# Antibody Fv design against a DUF4097 domain-containing protein

The target was a DUF4097 domain-containing protein from Eubacteriales, possibly a single domain of it.

Target sequence: MDDGDVKAENVTFTSENTITSTLGDITLGIPEKTLADLSVEAEASEINIPEELGKVMTDEDDEQIVDTENKTQNSLEIKSDDGEITIKAAR

Starting Fv: VH: EVQLLESGGGLVQPGGSLRLSCAASGFTFSDYRMMWVRQAPGKGLEWVSSIYSDGSNSFYADTVKGRFTISRDNSKNTLYLQMNSLRAEDTAVYYCARNGYNGGNYIDYWGQGTLVTVSS VL: QSALTQPASVSGSPGQSITISCTGTSSDIRMYNYVSWYQQHPGKAPKLMIYDVSNRPSGVSNRFSGSKSGNTASLTISGLQAEDEADYYCSSRTFFFTYVFGTGTKVTVL

Structure prediction before any mutation:
Amino acid sequence: MDDGDVKAENVTFTSENTITSTLGDITLGIPEKTLADLSVEAEASEINIPEELGKVMTDEDDEQIVDTENKTQNSLEIKSDDGEITIKAAR
Amino acid sequence: EVQLLESGGGLVQPGGSLRLSCAASGFTFSDYRMMWVRQAPGKGLEWVSSIYSDGSNSFYADTVKGRFTISRDNSKNTLYLQMNSLRAEDTAVYYCARNGYNGGNYIDYWGQGTLVTVSS
Amino acid sequence: QSALTQPASVSGSPGQSITISCTGTSSDIRMYNYVSWYQQHPGKAPKLMIYDVSNRPSGVSNRFSGSKSGNTASLTISGLQAEDEADYYCSSRTFFFTYVFGTGTKVTVL
Repeated sequence: MDDGDVKAENVTFTSENTITSTLGDITLGIPEKTLADLSVEAEASEINIPEELGKVMTDEDDEQIVDTENKTQNSLEIKSDDGEITIKAAR
Repeated sequence: EVQLLESGGGLVQPGGSLRLSCAASGFTFSDYRMMWVRQAPGKGLEWVSSIYSDGSNSFYADTVKGRFTISRDNSKNTLYLQMNSLRAEDTAVYYCARNGYNGGNYIDYWGQGTLVTVSS
Repeated sequence: QSALTQPASVSGSPGQSITISCTGTSSDIRMYNYVSWYQQHPGKAPKLMIYDVSNRPSGVSNRFSGSKSGNTASLTISGLQAEDEADYYCSSRTFFFTYVFGTGTKVTVL
């Protein structure tokens, strides 16, 4: 998924996962139960995530980073070099 | 008792290759992320590489990208480092390292290290 | 990726407290809570002393404490003892499970 947009709804993650895109936007709907046992870390030009899941921080180069900091072996690392990342909590 | 036992170090010429192994015991190897960290003689610690617990992805320091490959065989409880195109600055003790329990972002156990010397 | 900056050496007398600093960038220290500290005696492998900025693993003396402010993490050793004489390294885990180590600090007990 290097150059295209990624859109997925009701996606569950177990174990260790990585999603990257060079140019595209990444939008994921993740069930609340999955998010509760998943450590999500994202880096992009813009990150949209519910504030209760994690604080979006901006570095000196205006890149944004978020880390949900859940203590778990299940992880999701998401990067878009030039796009934005949106994470939605799904019921 | 957790044990990490490195092997495969030795003397090698510049441009040569070497494969390090780390035999793990005393824990469920497939539940843990693993790392290689090196220390040049008289110098500090330098991160080399990390690998996911299932081996599905790996990460490298810029100084070794394209030359080193980390891998693991969970059926043999063994971590590997394939080192190619070796340079004098790769001379170091190489430590096998286990990351912390339950996705911990630290090293909770270190091996005793194996020395790699790159010299003509 | 640049190493985290630590003082080259710190010294103290038995019973005193010392503090070792570890300074990086926002993307090294401020934006993450994954600072750890390692003690290394000569000829030995490193040993974990502090993880996640301020947590002590089981078996590590409560004389060791960690903290962070802005881009600087700190390790404090109170009640300094002869066996604390060693090299100390900070590290931070950053994005994509990459790690950066500090330059190392030699602690001398006078």

The site was largely acidic, covering target strand residues 16–18, 41–43, 57–59, 65–67, 75 and 77–79 and nearby loops. Numbering runs sequentially along each chain rather than following an antibody scheme. Nothing was made or tested, so all structures and outcomes are predictions. Each round was compared with the baseline, the best design up to that point.

## Round 1

The model suggested that light-chain p.Phe96Gly left affinity lower than before. In CDR-L3, the ring had rested on target Thr18, Thr20, Glu77 and Lys79. Glycine removed that surface and added flexibility, which may explain why the complex could not be placed reliably. The mutation was dropped.

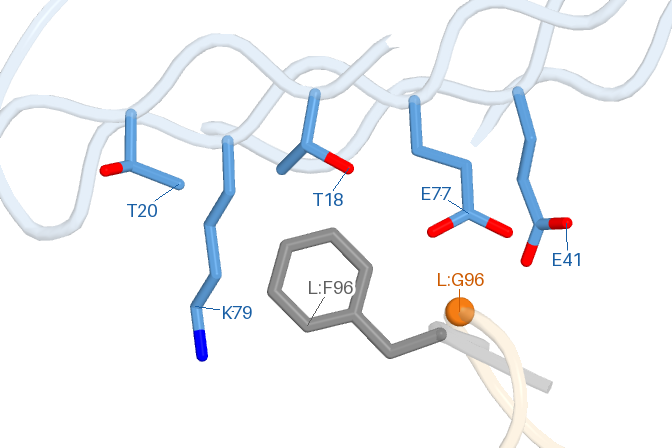
Light-chain p.Phe96Gly near target Thr18, Thr20, Glu77 and Lys79, with the old side chain gray, the new one orange and target residues blue. In every panel, a dashed line is a polar contact in that particular model; the discussion ignores those that don't recur across predictions.

## Round 2

The modeled complex suggested that heavy-chain p.Asp54Asn tightened binding. This CDR-H2 aspartate had sat close to the like-charged target Glu16. Asparagine, similar in size but neutral, hydrogen-bonded to target Ser15 and probably relieved the repulsion. The variant became the baseline.

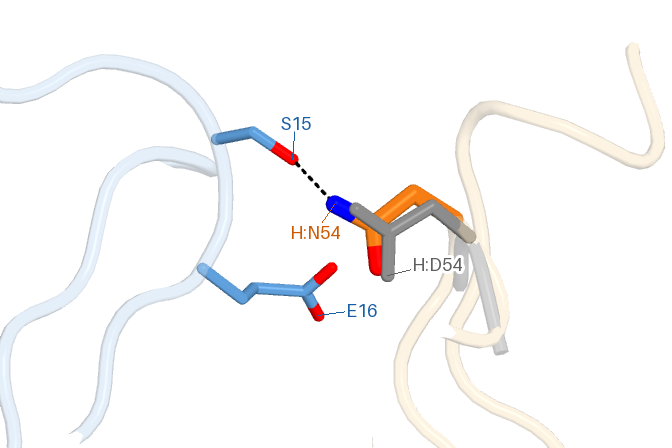
Heavy-chain p.Asp54Asn with target Ser15 and Glu16.

## Round 3

Heavy-chain p.Asp31Gly + p.Tyr52Asn sharply reduced predicted binding and was discarded. Asp31, in CDR-H1, had only grazed target Gln73, whereas Tyr52, in CDR-H2, had lain against target Glu16 and hydrogen-bonded to Thr18 and Glu77. No dependable pose emerged. Losing the tyrosine's reach was the likelier cause, though it was not isolated.

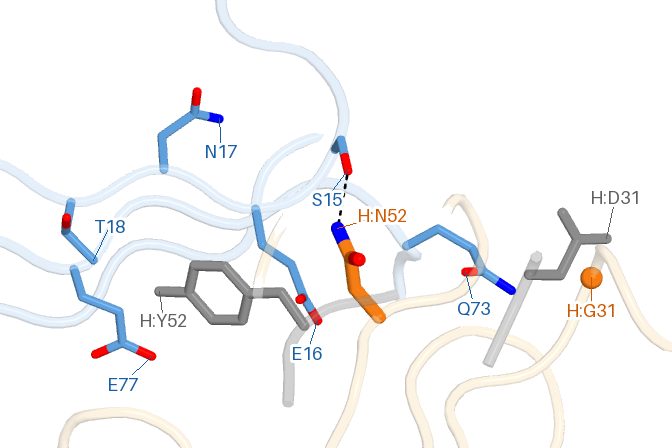
Heavy-chain p.Asp31Gly + p.Tyr52Asn with target Glu16, Thr18, Gln73 and Glu77.

## Round 4

The heavy-chain p.Tyr52Asn + light-chain p.Phe95Leu variant was expected to bind far less tightly and was not kept. Besides shortening heavy-chain Tyr52, it removed a CDR-L3 ring that had covered target Glu41, Ala42, Glu43 and Lys79. Leucine is hydrophobic but lacks that flat face. The pose was uncertain, and either mutation could have been responsible.

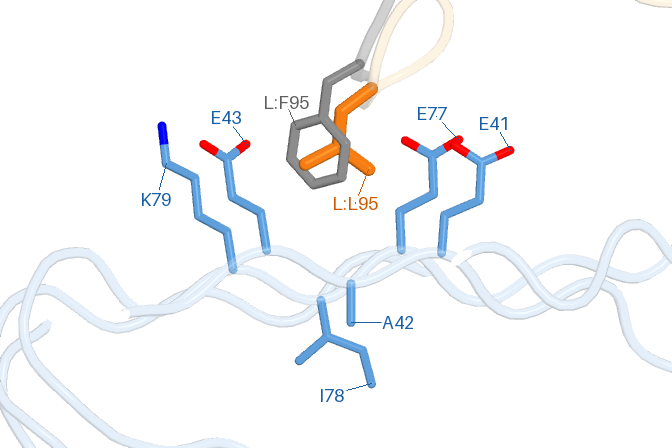
Light-chain p.Phe95Leu with target Glu41, Ala42, Glu43 and Lys79.

## Round 5

The predicted effect of heavy-chain p.Ser53Ile + p.Ser56Gly with light-chain p.Phe95Tyr + p.Phe96Tyr was strongly detrimental, so the baseline stood. Heavy-chain Ser53 had hydrogen-bonded to target Glu16 through both backbone and side chain, while Ser56 had only brushed it. Isoleucine lacks the serine hydroxyl, and the tyrosines added polar groups to two packed rings. Without a credible pose, these effects could not be separated.

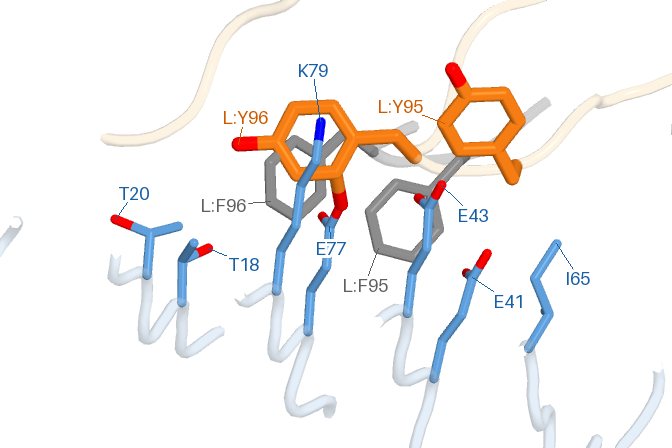
Light-chain p.Phe95Tyr + p.Phe96Tyr with target Thr18, Glu41, Glu43, Glu77 and Lys79.

## Round 6

The model suggested that heavy-chain p.Asn54Asp + light-chain p.Thr94Gly left affinity much lower, with no reliable pose. The first mutation undid round 2, replacing target Ser15's hydrogen-bond partner with an acid near Glu16. Light-chain Thr94 had made no lasting contact, but glycine may have loosened CDR-L3. Both were dropped.

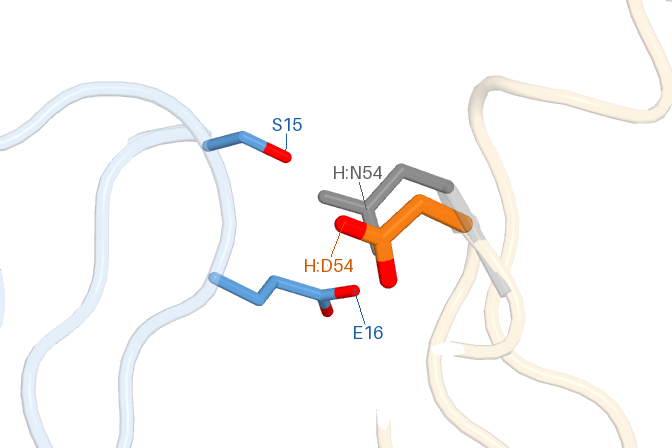
Heavy-chain p.Asn54Asp with target Ser15 and Glu16.

## Round 7

In the modeled complex, light-chain p.Ser26Asn + p.Phe96Trp tightened binding, and both were carried forward. In CDR-L1, asparagine settled against target Glu60, which serine had scarcely reached in the baseline. Tryptophan covered the same target residues as phenylalanine with a larger ring. Heavy-chain Tyr52 also traded its hydrogen bond to target Thr18 for packing on Asn17 and Thr18. Neither mutation could be credited alone.

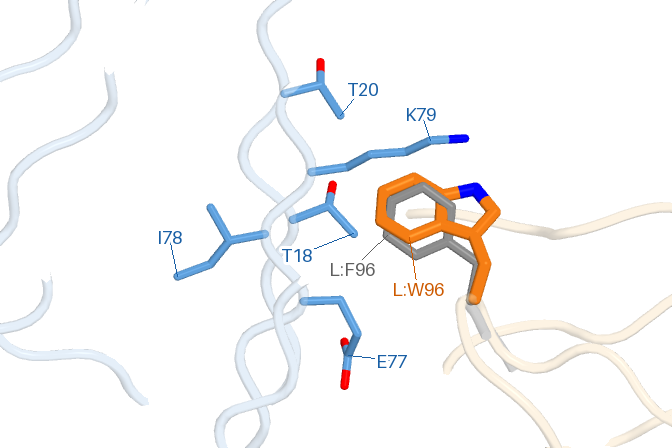
Light-chain p.Phe96Trp with target Thr18, Thr20, Glu77 and Lys79.

## Round 8

Light-chain p.Met31Phe greatly reduced predicted binding and was rejected. Both side chains lay on target Met57, Thr58, Asp59 and Ile65, so local contacts did not explain the drop. Elsewhere, the heavy chain gained hydrogen bonds to target Gln73, but heavy-chain Tyr52 lost Asn17 and light-chain Phe97 lost Glu77. The rigid ring may have shifted the Fv in this background.

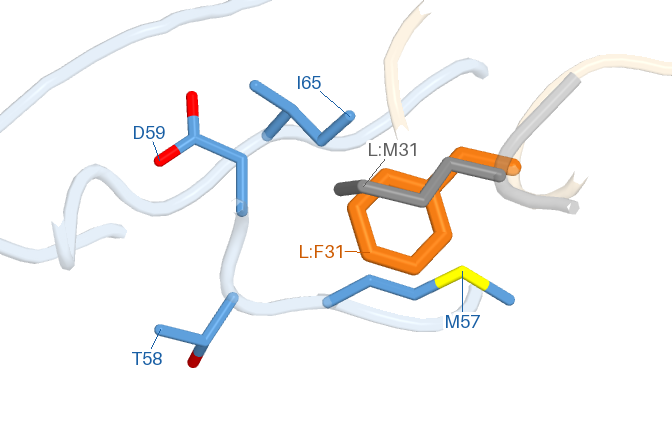
Light-chain p.Met31Phe with target Met57, Thr58, Asp59 and Ile65.

## Round 9

The variant with heavy-chain p.Tyr52Lys + p.Tyr101Gly and light-chain p.Tyr32Trp + p.Phe95Asp was expected to bind far more weakly and was discarded. Heavy-chain Tyr52 had spanned target residues 16–18 and Glu77, which a flexible lysine might not do despite its complementary charge. Light-chain Asp95 put an acid where the ring had met target Glu41 and Glu43. Heavy-chain Tyr101 had just skimmed target Gln73, and light-chain Tyr32 had rested on Ile65. The pose was unresolved, leaving the cause open.

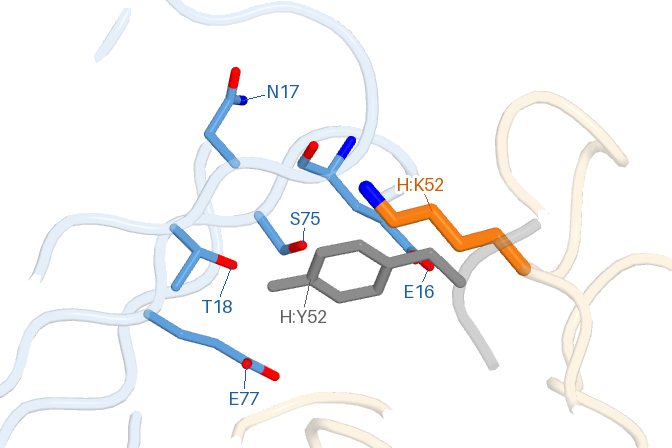
Heavy-chain p.Tyr52Lys with target Glu16, Asn17, Thr18 and Glu77.

## Round 10

The predicted effect of light-chain p.Ser27Arg + p.Met31Phe + p.Arg93Tyr + p.Trp96Phe was beneficial, giving a new baseline. Ser27 had hydrogen-bonded to target Glu60. Arginine instead formed salt bridges with target Glu43 and Asp59 and lay along Asp59 and Ile65, while light-chain Phe31 kept only target Met57 and Thr58. This division of the surface may explain why Phe31 was tolerated here, unlike in round 8.

Light-chain Tyr93 replaced a salt bridge to target Glu41 with a hydrogen bond and packing. Light-chain Phe96 left target Thr18 and Thr20, covered Ala42, Glu43 and residues 77–79, and made a backbone hydrogen bond to Glu41. The gain belonged to the combination.

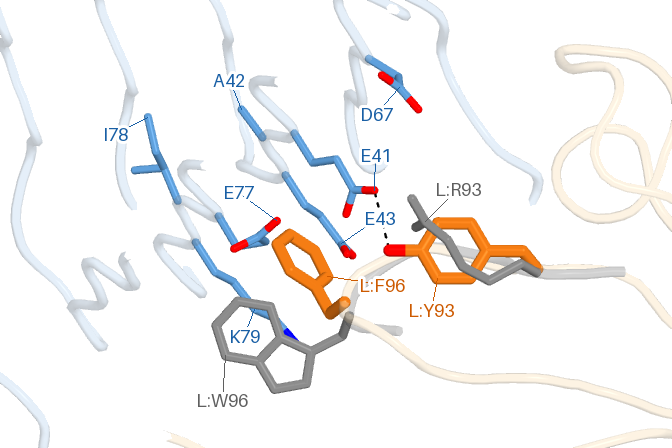
Light-chain p.Arg93Tyr + p.Trp96Phe with target Glu41, Ala42, Glu43, Glu77 and Lys79.

## Round 11

The model suggested that light-chain p.Asn26Ala + p.Arg27Asn left affinity far lower, and it found no convincing pose. Alanine lacked the amide that had hydrogen-bonded to target Glu60, and asparagine lacked the charge and length to bridge Glu43 and Asp59. Together they probably detached CDR-L1 from this acidic patch. Neither was kept.

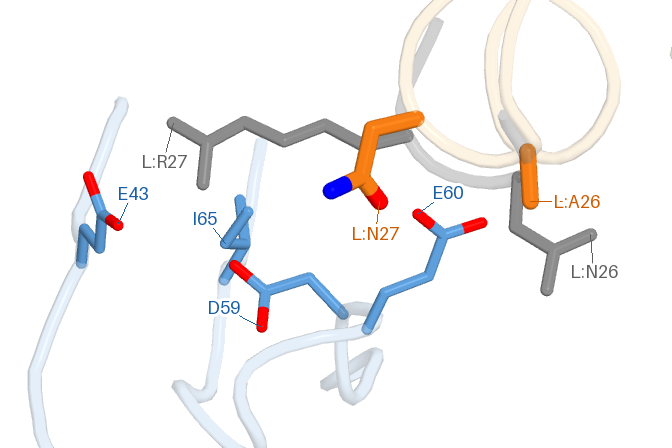
Light-chain p.Asn26Ala + p.Arg27Asn with target Glu43, Asp59, Glu60 and Ile65.

## Round 12

In the modeled complex, heavy-chain p.Asn102Ser + light-chain p.Phe96Ala greatly loosened binding, so both were dropped. Asn102, in CDR-H3, had hydrogen-bonded to the target backbone at Lys71 and Gln73 and rested on Thr72, but serine hardly reached that loop. Alanine kept only glancing contact with target Glu41 and Glu77. A new salt bridge from light-chain Asp52 to target Lys71 apparently could not compensate.

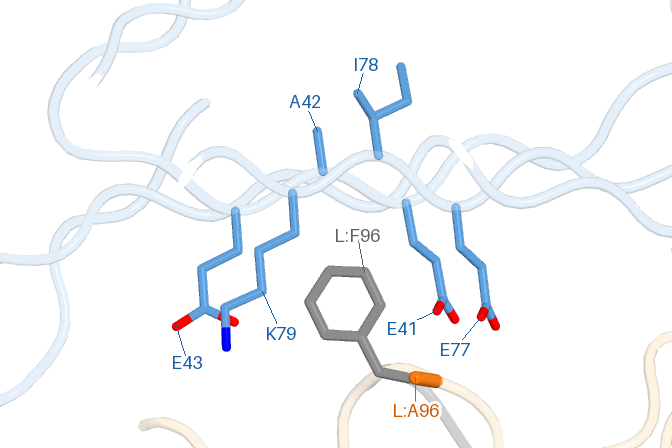
Light-chain p.Phe96Ala with target Glu41, Ala42, Glu43, Glu77 and Lys79.

## Round 13

Heavy-chain p.Asp31Tyr + light-chain p.Tyr34Lys did essentially nothing to predicted binding, and the baseline stayed. Heavy-chain Tyr31 turned a faint contact with target Gln73 into a backbone hydrogen bond. Light-chain Lys34 exchanged tyrosine's packing and hydrogen bond at target Asp67 for a salt bridge, while light-chain Asn26 lost a hydrogen bond to Glu60. Gains and losses may have cancelled.

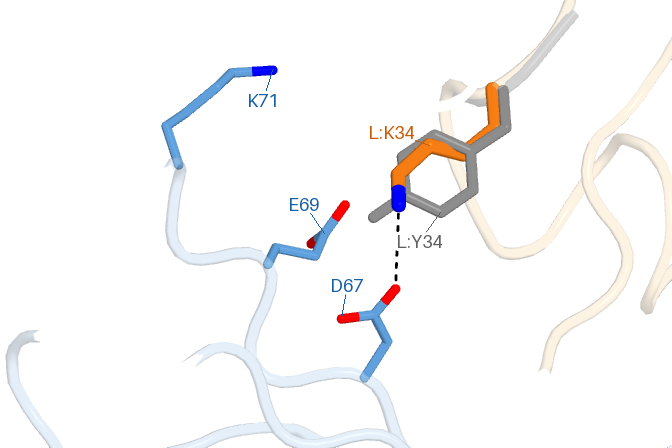
Light-chain p.Tyr34Lys with target Asp67, Glu69 and Lys71.

## Round 14

The light-chain p.Tyr34Phe + p.Phe97Leu variant was expected to bind more tightly and became the baseline. Phe34 stayed against target Asp67 without the hydrogen bond, and Leu97 stayed against Glu77. Heavy-chain Arg33 gained a salt bridge to target Glu77, perhaps because the smaller leucine made room. Heavy-chain Asn102 added packing on target Lys71, as did light-chain Tyr32 on Met57. Neither mutation was tried alone.

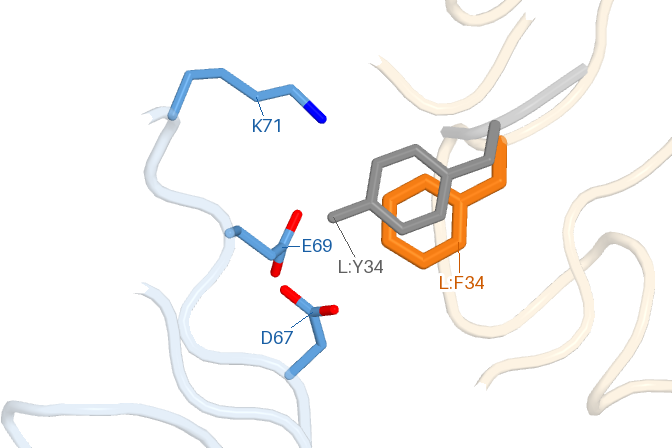
Light-chain p.Tyr34Phe with target Asp67, Glu69 and Lys71.

## Round 15

The predicted effect of light-chain p.Tyr32Gln + p.Leu97Phe was severely detrimental, and the pair was rejected. Tyr32 had covered target Met57, Val66, Asp67 and Glu69 and hydrogen-bonded to the Asp67 backbone, whereas glutamine held no stable contact. Phe97 still met target Glu77, but the salt bridge from heavy-chain Arg33 to that residue vanished, consistent with crowding. Both losses may have contributed.

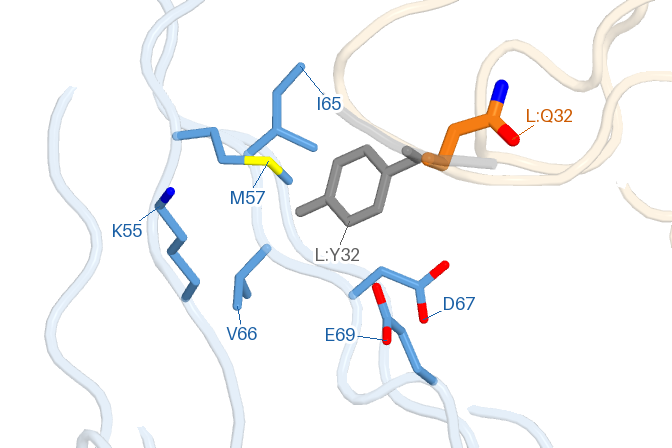
Light-chain p.Tyr32Gln with target Met57, Val66, Asp67 and Glu69.

## Round 16

The model suggested that light-chain p.Arg27Ser left affinity much lower, with no trustworthy pose, so arginine stayed. Serine could supply neither the salt bridges to target Glu43 and Asp59 nor the packing on Ile65. This single reversal showed that the baseline depended on Arg27, although earlier backgrounds had docked with serine.

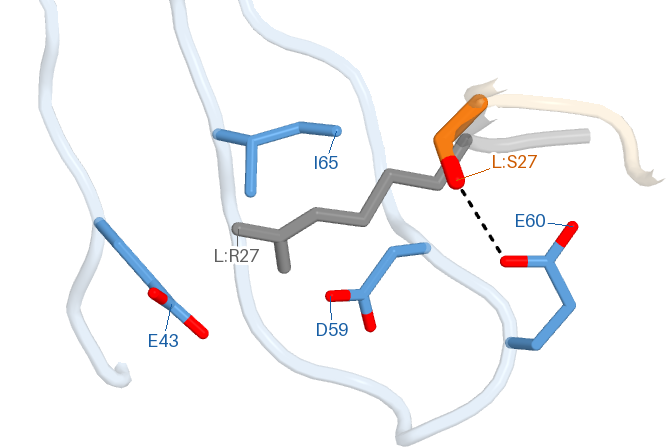
Light-chain p.Arg27Ser with target Glu43, Asp59, Glu60 and Ile65.

## Round 17

In the modeled complex, heavy-chain p.Asn105Thr + light-chain p.Phe96Ile loosened binding and was not kept. Heavy-chain residue 105 only brushed target Lys71 in either form. Isoleucine kept the backbone hydrogen bond to target Glu41 but packed only on Glu41 and Glu77, losing Ala42, Glu43, Ile78 and Lys79. That smaller footprint was the likelier cause.

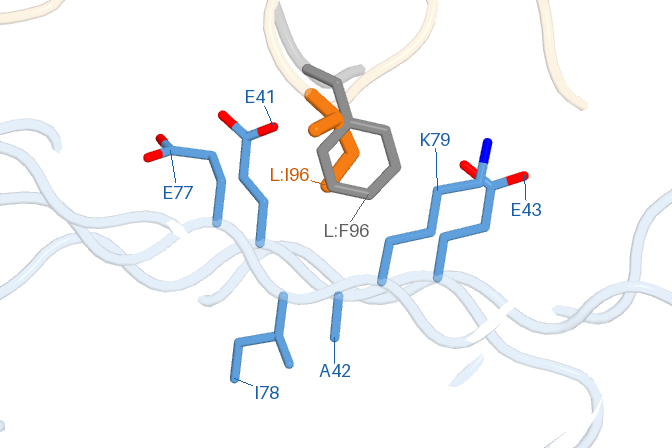
Light-chain p.Phe96Ile with target Glu41, Ala42, Glu43, Glu77, Ile78 and Lys79.

## Final design

The round 14 variant was best overall, with a confidently modeled interface and far better predicted binding than the start. It carried heavy-chain p.Asp54Asn and light-chain p.Ser26Asn + p.Ser27Arg + p.Met31Phe + p.Tyr34Phe + p.Arg93Tyr + p.Phe97Leu.

Final Fv: VH: EVQLLESGGGLVQPGGSLRLSCAASGFTFSDYRMMWVRQAPGKGLEWVSSIYSNGSNSFYADTVKGRFTISRDNSKNTLYLQMNSLRAEDTAVYYCARNGYNGGNYIDYWGQGTLVTVSS VL: QSALTQPASVSGSPGQSITISCTGTNRDIRFYNFVSWYQQHPGKAPKLMIYDVSNRPSGVSNRFSGSKSGNTASLTISGLQAEDEADYYCSSYTFFLTYVFGTGTKVTVL

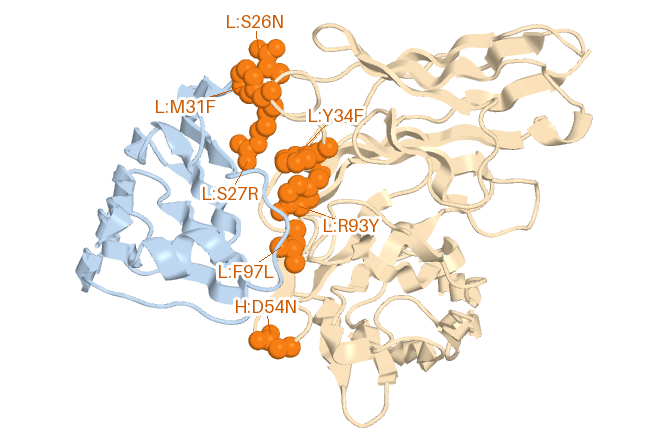
The final complex, with the target pale blue, the binder pale orange and side chains that differ from the start as orange spheres.

## What the target wants

On the light chain, the predictions favored a long cation at 27 between target Glu43 and Asp59, an amide at 26 beside Glu60, and aromatic rings at 32, 95 and 96 across the strands. Phe31, Phe34, Tyr93 and Leu97 were favored only within combinations.

On the heavy chain, they favored neutral Asn54 near target Glu16. The best design also retained Arg33 bridging target Glu16 and Glu77, Tyr52 spanning residues 16–18 and Glu77, Ser53 bonding to Glu16, and Asn102 holding the 71–73 loop.

The predictions argued against an acid beside target Glu16, shrinking the contacting rings or light-chain Arg27, and introducing light-chain Phe31 alone. Positive charge was not automatically favored on this acidic surface, as the variant with light-chain Lys34 formed a new salt bridge without a predicted gain.